Nanobody design against an ABM domain-containing protein

The target was an ABM domain-containing protein from Actinomycetes.

Target sequence: MPYAVIARYRVAPEDTAVVRAALEKMRTHTLREPGNLLYILHTDPADPAIFTIYEQYADESGFEAHKNTPHFAEHILGTIFPRLTERVVSFGSVLD

Starting nanobody, numbered sequentially rather than by an antibody scheme: QVQLVETGGGLVQAGGSLRLSCATSGFSFSPWITGWYRQAPGKERELVASIETKPLFYYADSVKGRFTISRDNAKNTISLEMNSLKPDDTAVYYCNIDPNGPESKINWGQGTQVTVSS

Co-folded model of the target and the binder:
């Protein structure tokens, strides 16, 4: 069953542009990972400083491999995480 | 309340070495601690080194060859061995957890000050 990750990030308003750019680069590289099935970026219609990322992987090992990539270290760990004021991450198995 | 606790900072001369350590202060669980960050006065916090679930490590270009991250899996602690220190390494050093792991309630700790004199 596909493994789903739902990440919700909040940043300071002044960081919105740099975080959005990093997420777009993340999407480009992540969609090329053999284990990734989808990587969808969202903003909150009422607050552009709130992002939601919906991700699916072939299985949990695909998500573990994703976290062990150079683009994860550069964009998630290096650019985005130091600027987060809030994060919530949820996991799921996709139901048939 | 669980907090991240960084230790091992101090004042050293350029070319010197320090070893930083990171653990939790709580009793209820040991979160998966993955990385070291630093923040110099007036600068943004930056990633220095990370260790995920694989042997592949990340190091910022400015510290490659001088810093080594390591993990003690039995204690779920990480260390940063810093050699050949430069004045530009002066900063407060912080550890933190996997940002895409299940624990979302751990916040930045107080950090540990590293000061490198010329």
């Amino acid at each position: 069953m596909p493994y789903a990750v739902i990440a919700r990030y909040r940043v300071a308003p002044e960081d919105t542009a740099v975080v959005r750019a990093a997420l777009e680069k993340m999407r480009t590289h992540t969609l090329r990972e053999p284990g990734n099935l989808l990587y969808i970026l969202h903003t909150d219609p009422a607050d552009p400083a709130i992002f939601t990322i919906y991700e699916q992987y072939a299985d949990e090992s695909g998500f573990e491999a994703h976290k062990n990539t150079p683009h994860f270290a550069e964009h998630i760990l290096g650019t985005i995480f130091p600027r987060l004021t809030e994060r919530v991450v949820s996991f799921g198995s996709v139901l048939d | 309340q669980v907090q991240l606790v960084e230790t091992g900072g101090g004042l050293v001369q350029a070319g010197g070495s320090l070893r930083l350590s990171c653990a939790t202060s709580g009793f209820s669980f040991s979160p998966w601690i993955t990385g070291w960050y630093r923040q110099a006065p007036g600068k943004e916090r930056e990633l220095v080194a990370s260790i995920e679930t694989k042997p592949l490590f990340y190091y910022a270009d400015s510290v490659k060859g001088r810093f080594t991250i390591s993990r003690d899996n039995a204690k779920n602690t990480i260390s940063l061995e810093m050699n050949s220190l430069k004045p530009d390494d002066t900063a407060v050093y912080y550890c933190n957890i996997d940002p895409n792991g299940p624990e979302s309630k751990i916040n930045w700790g107080q950090g540990t000050q590293v000061t490198v004199s010329s």

Every structure and outcome here was computed, and none rests on a binding measurement.

1. The first candidate changed the nanobody's threonine 34 to valine, lysine 54 to leucine and asparagine 100 to aspartate. Thr34 in CDR1 had no stable partner, Lys54 in CDR2 grazed target Asn68, and Asn100 in CDR3 lay loosely against target Phe63, Lys67, Phe72, Val89 and Phe91. The modelled interaction was essentially unchanged, so the starting design remained the parent. Asp100 met target Phe91 and formed a salt bridge with Lys67, a gain perhaps offset by repulsion from the target's nearby Glu64.

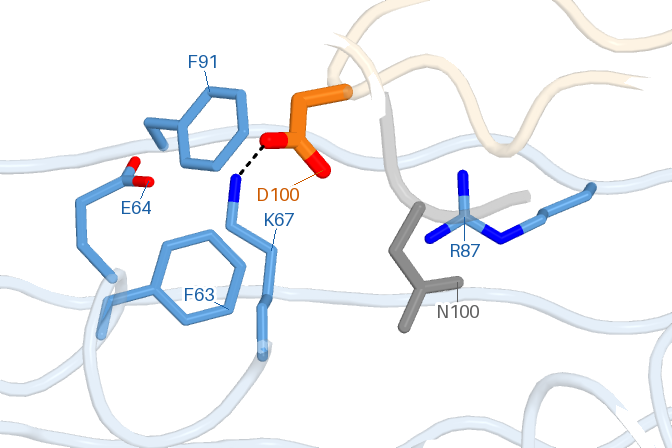
Asparagine 100 to aspartate, with the old side chain gray, the new one orange, and target Phe63, Glu64, Lys67, Arg87 and Phe91 blue. The close-ups each come from a single predicted structure, whose polar contacts are dashed; the description keeps to bonds found in a majority of the models.

2. Next came serine 50 to tyrosine, threonine 53 to histidine and proline 99 to glutamine. Ser50 had brushed target Ala73 and Leu77, and Thr53 had hydrogen-bonded to target Glu64. Pro99 had rested on target Leu77 and Phe81, its backbone bonded to Arg87. Predicted binding stayed level, and the parent was kept. The nanobody shifted, and Tyr50 reached target Leu77 and the Lys67 backbone, possibly compensating for the contacts lost at positions 53 and 99.

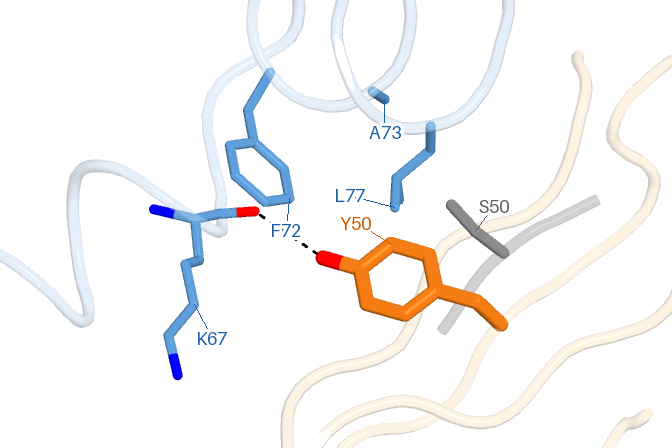
Serine 50 to tyrosine, with target Lys67, Phe72, Ala73 and Leu77.

3. Lysine 54 to leucine was paired with proline 99 to arginine, altering the light contact with target Asn68 and the ring against target Leu77 and Phe81. This candidate was neither a better nor a poorer predicted binder and was set aside. Arg99 only skimmed target Arg87, but binder Ile33 settled against target Lys67, Phe72 and Leu77, which may have made up for the proline.

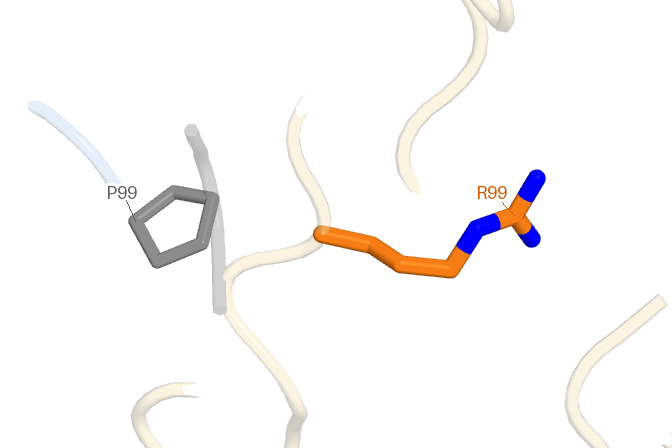
Proline 99 to arginine in the nanobody.

4. This candidate combined threonine 53 to tryptophan, tyrosine 58 to tryptophan and isoleucine 97 to leucine. Thr53 had bonded to target Glu64, Tyr58 had leaned on target Ala73, and Ile97 had grazed target Phe81 and Arg87. The modelled interaction got weaker. The nanobody could not be placed reliably, so crowding by two indole rings in CDR2 was only a guess at the cause.

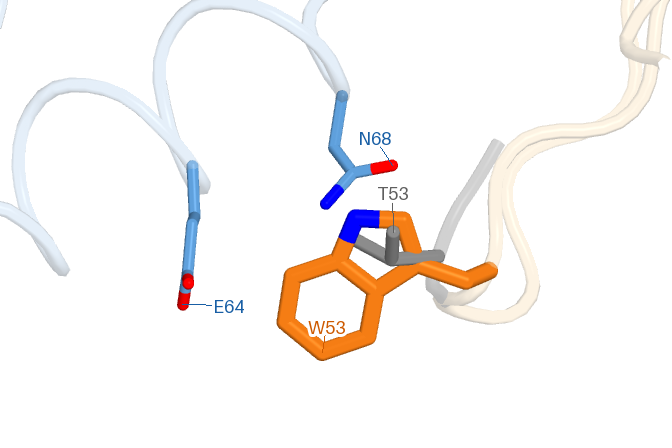
Threonine 53 to tryptophan, with target Glu64 and Asn68.

5. Isoleucine 97 to tryptophan and asparagine 100 to methionine altered two loosely engaged CDR3 residues, near target Phe81 and Phe63 respectively. Predicted binding hardly moved, and the parent stayed. Trp97 remained peripheral, while Met100 nestled among target Phe63, Lys67, Phe72 and Val89. Methionine suits such a largely apolar patch, and the contacts did not explain the lack of gain.

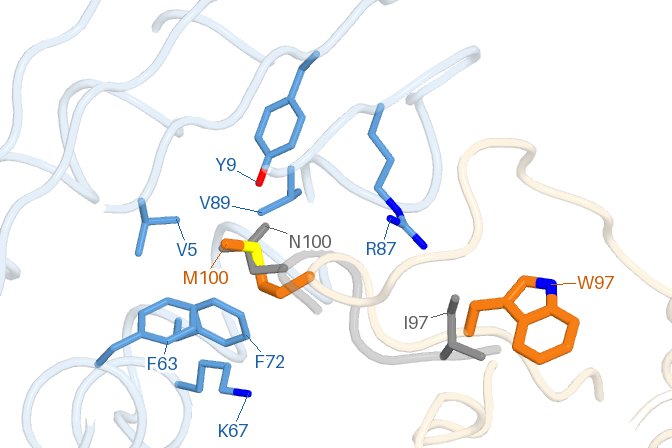
Asparagine 100 to methionine and isoleucine 97 to tryptophan, with target residues including Phe63, Lys67, Phe72 and Val89.

6. Threonine 53 to serine trimmed the partner of target Glu64, while serine 104 to glycine removed a side chain at the edge of target Arg87 and Val88. The result was a poorer predicted binder. No dependable complex emerged, and neither mutation could be singled out.

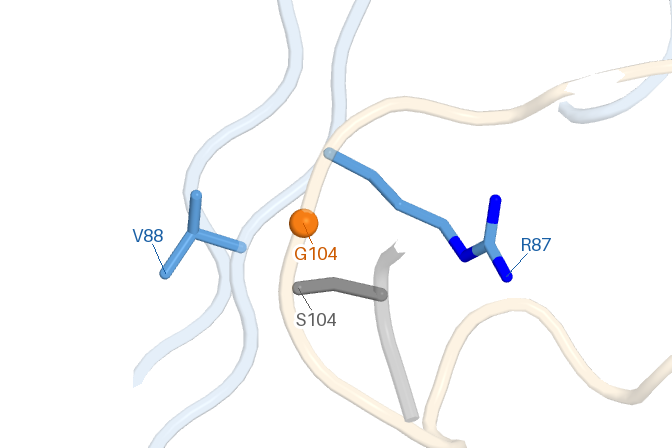
Serine 104 to glycine, with target Arg87 and Val88.

7. Serine 50 to glycine, proline 99 to asparagine, asparagine 100 to threonine and isoleucine 106 to arginine came together. Only Pro99 had been firmly engaged, at target Leu77, Phe81 and Arg87; the others made glancing contacts, Ile106 with target Arg87. The modelled interaction became far weaker, with no trustworthy arrangement to inspect. Losing proline's rigidity and putting a charge near target Arg87 might have contributed, although other replacements of Pro99 had been tolerated.

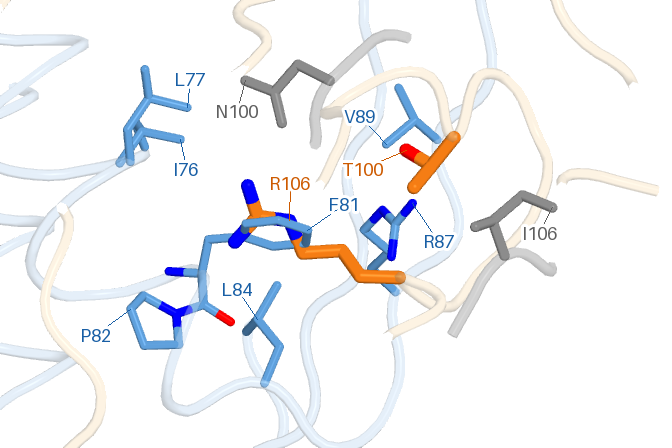
Asparagine 100 to threonine and isoleucine 106 to arginine, with target residues including Phe81, Leu84, Arg87 and Val89.

8. The next set was threonine 53 to tyrosine, tyrosine 58 to glutamate, asparagine 96 to leucine and isoleucine 97 to methionine. The first two positions had contacted target Glu64 and Ala73, while Asn96 had rested on target Phe81, which Ile97 just reached. This made a poorer predicted binder, whose placement was too uncertain to reveal why.

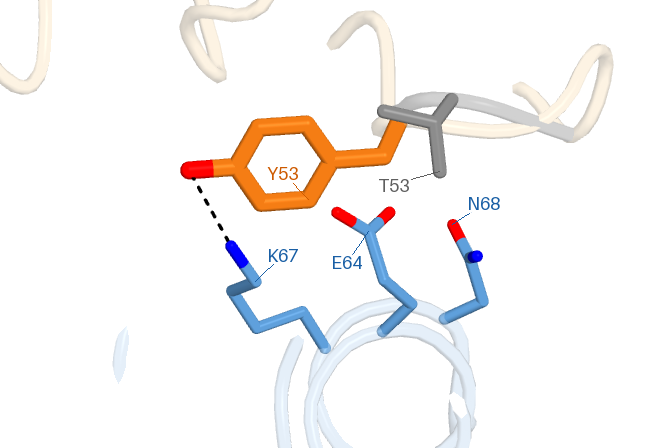
Threonine 53 to tyrosine, with target Glu64, Lys67 and Asn68.

9. Glutamate 52 to phenylalanine and leucine 56 to serine, both at the fringe of target Asn68, accompanied asparagine 96 to glutamate, against target Phe81. The modelled interaction weakened, leaving no well-defined complex. A carboxylate is costly to bury against an aromatic ring, so Glu96 was one plausible cause.

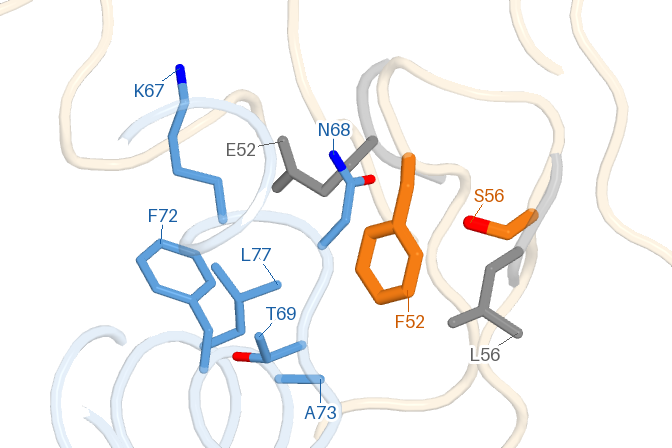
Glutamate 52 to phenylalanine and leucine 56 to serine, with target residues including Lys67, Asn68, Phe72 and Leu77.

10. This candidate carried threonine 53 to serine, tyrosine 58 to asparagine, proline 99 to aspartate and serine 104 to lysine. On the target, the old residues had respectively met Glu64, Ala73, the Leu77 and Phe81 patch and, faintly, Arg87. It was a poorer predicted binder. Without a reliable geometry, the two new charges in CDR3 could only be suspected.

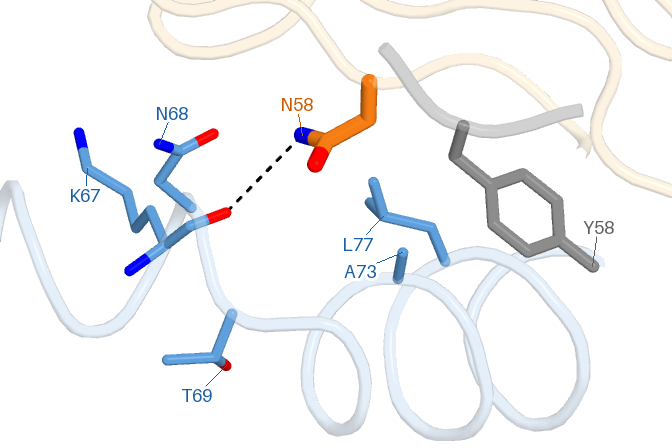
Tyrosine 58 to asparagine, with target Lys67, Asn68, Thr69, Ala73 and Leu77.

11. Aspartate 98 to phenylalanine and serine 104 to glycine changed two CDR3 residues that had scarcely reached target Arg87. The modelled interaction got far stronger, and this candidate became the parent. The nanobody repositioned, bringing its Phe98 and Ile33 against target Phe81, while Gly104 formed a main-chain hydrogen bond with target Arg87. Aromatic burial and glycine's freedom to fit along a strand probably cooperated, since the same glycine had not sufficed in candidate 6.

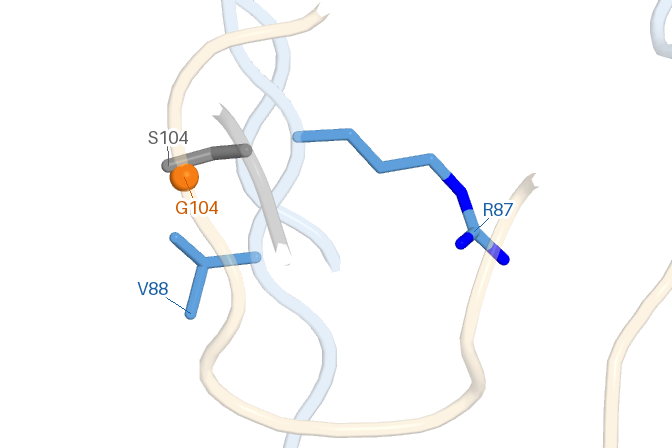
Serine 104 to glycine, with target Arg87 and Val88.

12. The new parent received glutamate 52 to serine, threonine 53 to serine and lysine 105 to alanine. Here Glu52 had formed a salt bridge with target Lys67 while lying near target Glu64, Thr53 had no lasting partner, and Lys105 had grazed target Thr85 and Glu86. A poorer predicted binder resulted. Neither serine held on to the target, so the salt bridge was apparently lost without compensation.

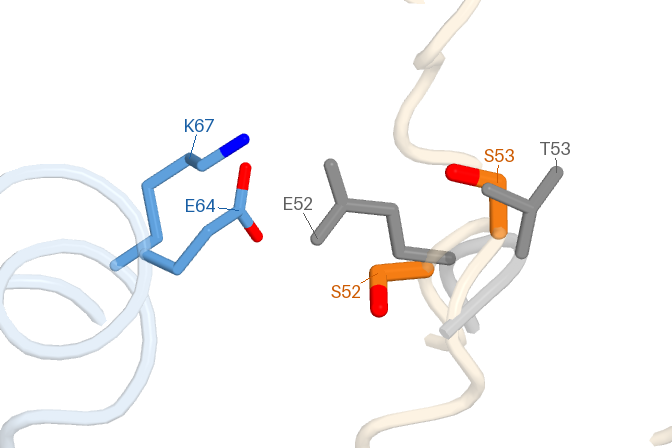
Glutamate 52 to serine and threonine 53 to serine, with target Glu64 and Lys67.

13. Asparagine 100 to glutamine was tried with isoleucine 106 to threonine. Asn100 had touched target Phe91, and Ile106 had lain along target Leu84 to Arg87, pairing backbones with Thr85. The modelled interaction got much weaker. Gln100 kept its contact, but Thr106 disengaged and binder Ile33 left target Phe81. The smaller, more polar residue at 106 was the likelier cause, though it was not tested alone.

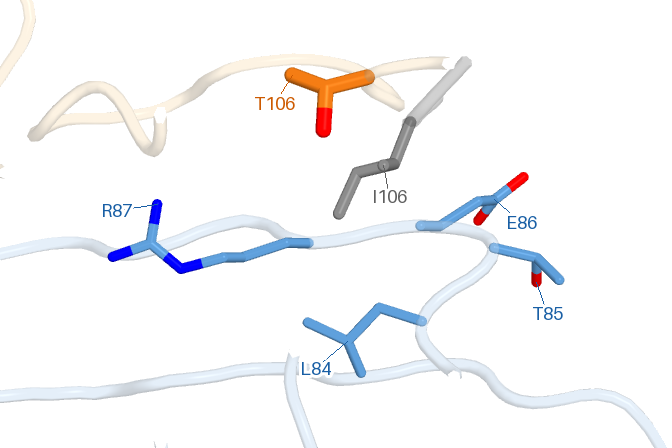
Isoleucine 106 to threonine, with target Leu84, Thr85, Glu86 and Arg87.

14. Glutamate 52 to serine and threonine 53 to serine returned, now with glutamate 103 to serine. Glu52 had paired with target Lys67, Thr53 had been free, and Glu103 had brushed target Arg87. This was a better predicted binder and became the parent. Both CDR2 serines and the Lys54 backbone hydrogen-bonded to target Asn68, and Ser53 also reached target Glu64. Small hydroxyl side chains probably let the loop approach without charge repulsion. Ser103 made no stable contact, leaving unclear why the serines engaged here but not in candidate 12.

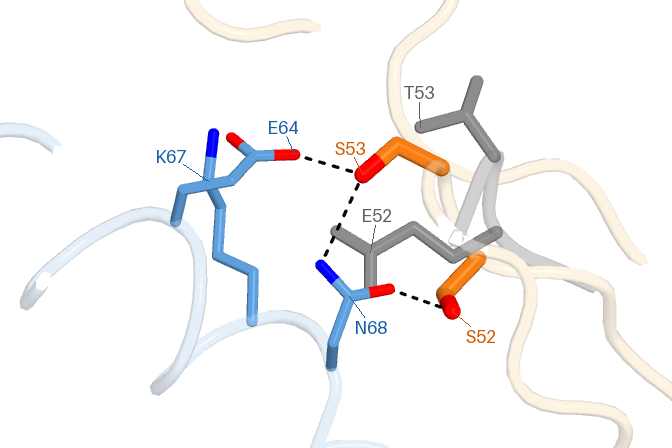
Glutamate 52 to serine and threonine 53 to serine, with target Glu64, Lys67 and Asn68.

15. Lysine 54 to arginine and leucine 56 to isoleucine followed in CDR2. Lys54 had held target Asn68, and Leu56 had covered target Asn68, Thr69 and Pro70. The modelled interaction became weaker. Arg54 made only marginal contacts, Ile56 kept just target Asn68, and Ser53 lost hydrogen bonds, although binder Trp32 gained target Phe63 and Phe91. The loop's fit seemed sensitive even to conservative changes of shape.

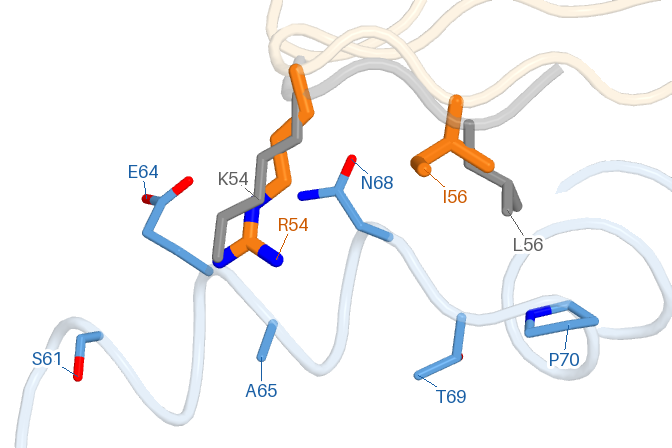
Lysine 54 to arginine and leucine 56 to isoleucine, with target residues including Glu64, Asn68, Thr69 and Pro70.

16. This candidate combined tyrosine 58 to asparagine, proline 99 to arginine, asparagine 100 to aspartate and lysine 105 to alanine. Tyr58 had rested on target Ala73 and Glu74, Pro99 and Lys105 had skimmed target Arg87 and Thr85 respectively, and Asn100 had been unengaged. The modelled interaction got stronger, and all four mutations were kept. Asp100 lay against target Phe63, Val89 and Phe91 and formed salt bridges with Lys67 and Arg87. The backbones of binder Arg99 and Gly101 bonded to target Arg87 and Val89, and Asn58 retained target Ala73. The second salt bridge might explain the contrast with candidate 1, but no mutation was isolated.

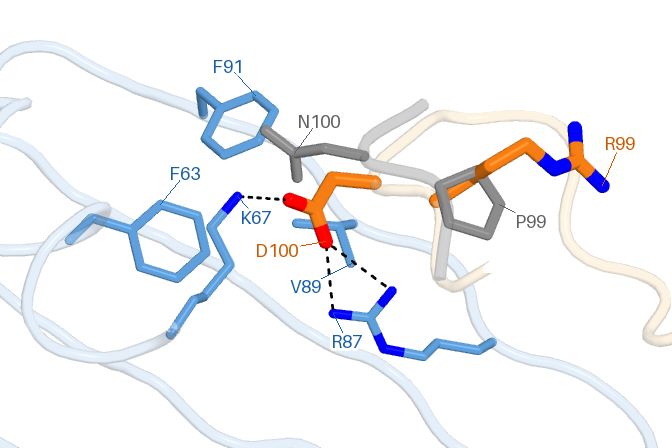
Asparagine 100 to aspartate and proline 99 to arginine, with target Phe63, Lys67, Arg87, Val89 and Phe91.

Candidate 16, which inherited the mutations of candidates 11 and 14, was the best design. It was a far better predicted binder than the starting nanobody, with a confidently modelled interface.

Final sequence: QVQLVETGGGLVQAGGSLRLSCATSGFSFSPWITGWYRQAPGKERELVASISSKPLFNYADSVKGRFTISRDNAKNTISLEMNSLKPDDTAVYYCNIFRDGPSGAINWGQGTQVTVSS

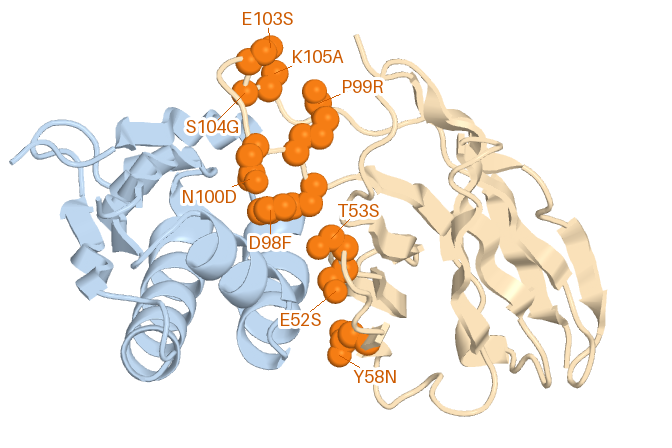
The final complex, with the target pale blue, the nanobody pale orange and side chains that differ from the start as orange spheres.

The predictions favored a CDR3 that covered target Phe81 with hydrophobic side chains: an aromatic ring at binder position 98, also reaching target Phe72, Ile76 and Leu77, and isoleucine at 106. They also favored backbone pairing of binder Gly101, Gly104 and Ile106 with the target strand at Val89, Arg87 and Thr85, and an aspartate at 100 where it could reach both target Lys67 and Arg87.

In CDR2, they favored serines at 52 and 53, provided these could hydrogen-bond to target Asn68, with Lys54 and Leu56 retained. Framework Tyr37 and Leu47 against target Leu77, and Glu44 paired with target Arg83, were present at both start and finish but were never varied. Candidates with a polar or charged residue at binder position 106, a replacement for Asn96, or reshaped side chains at 54 and 56 were poorer predicted binders, though each of these changes came with other mutations.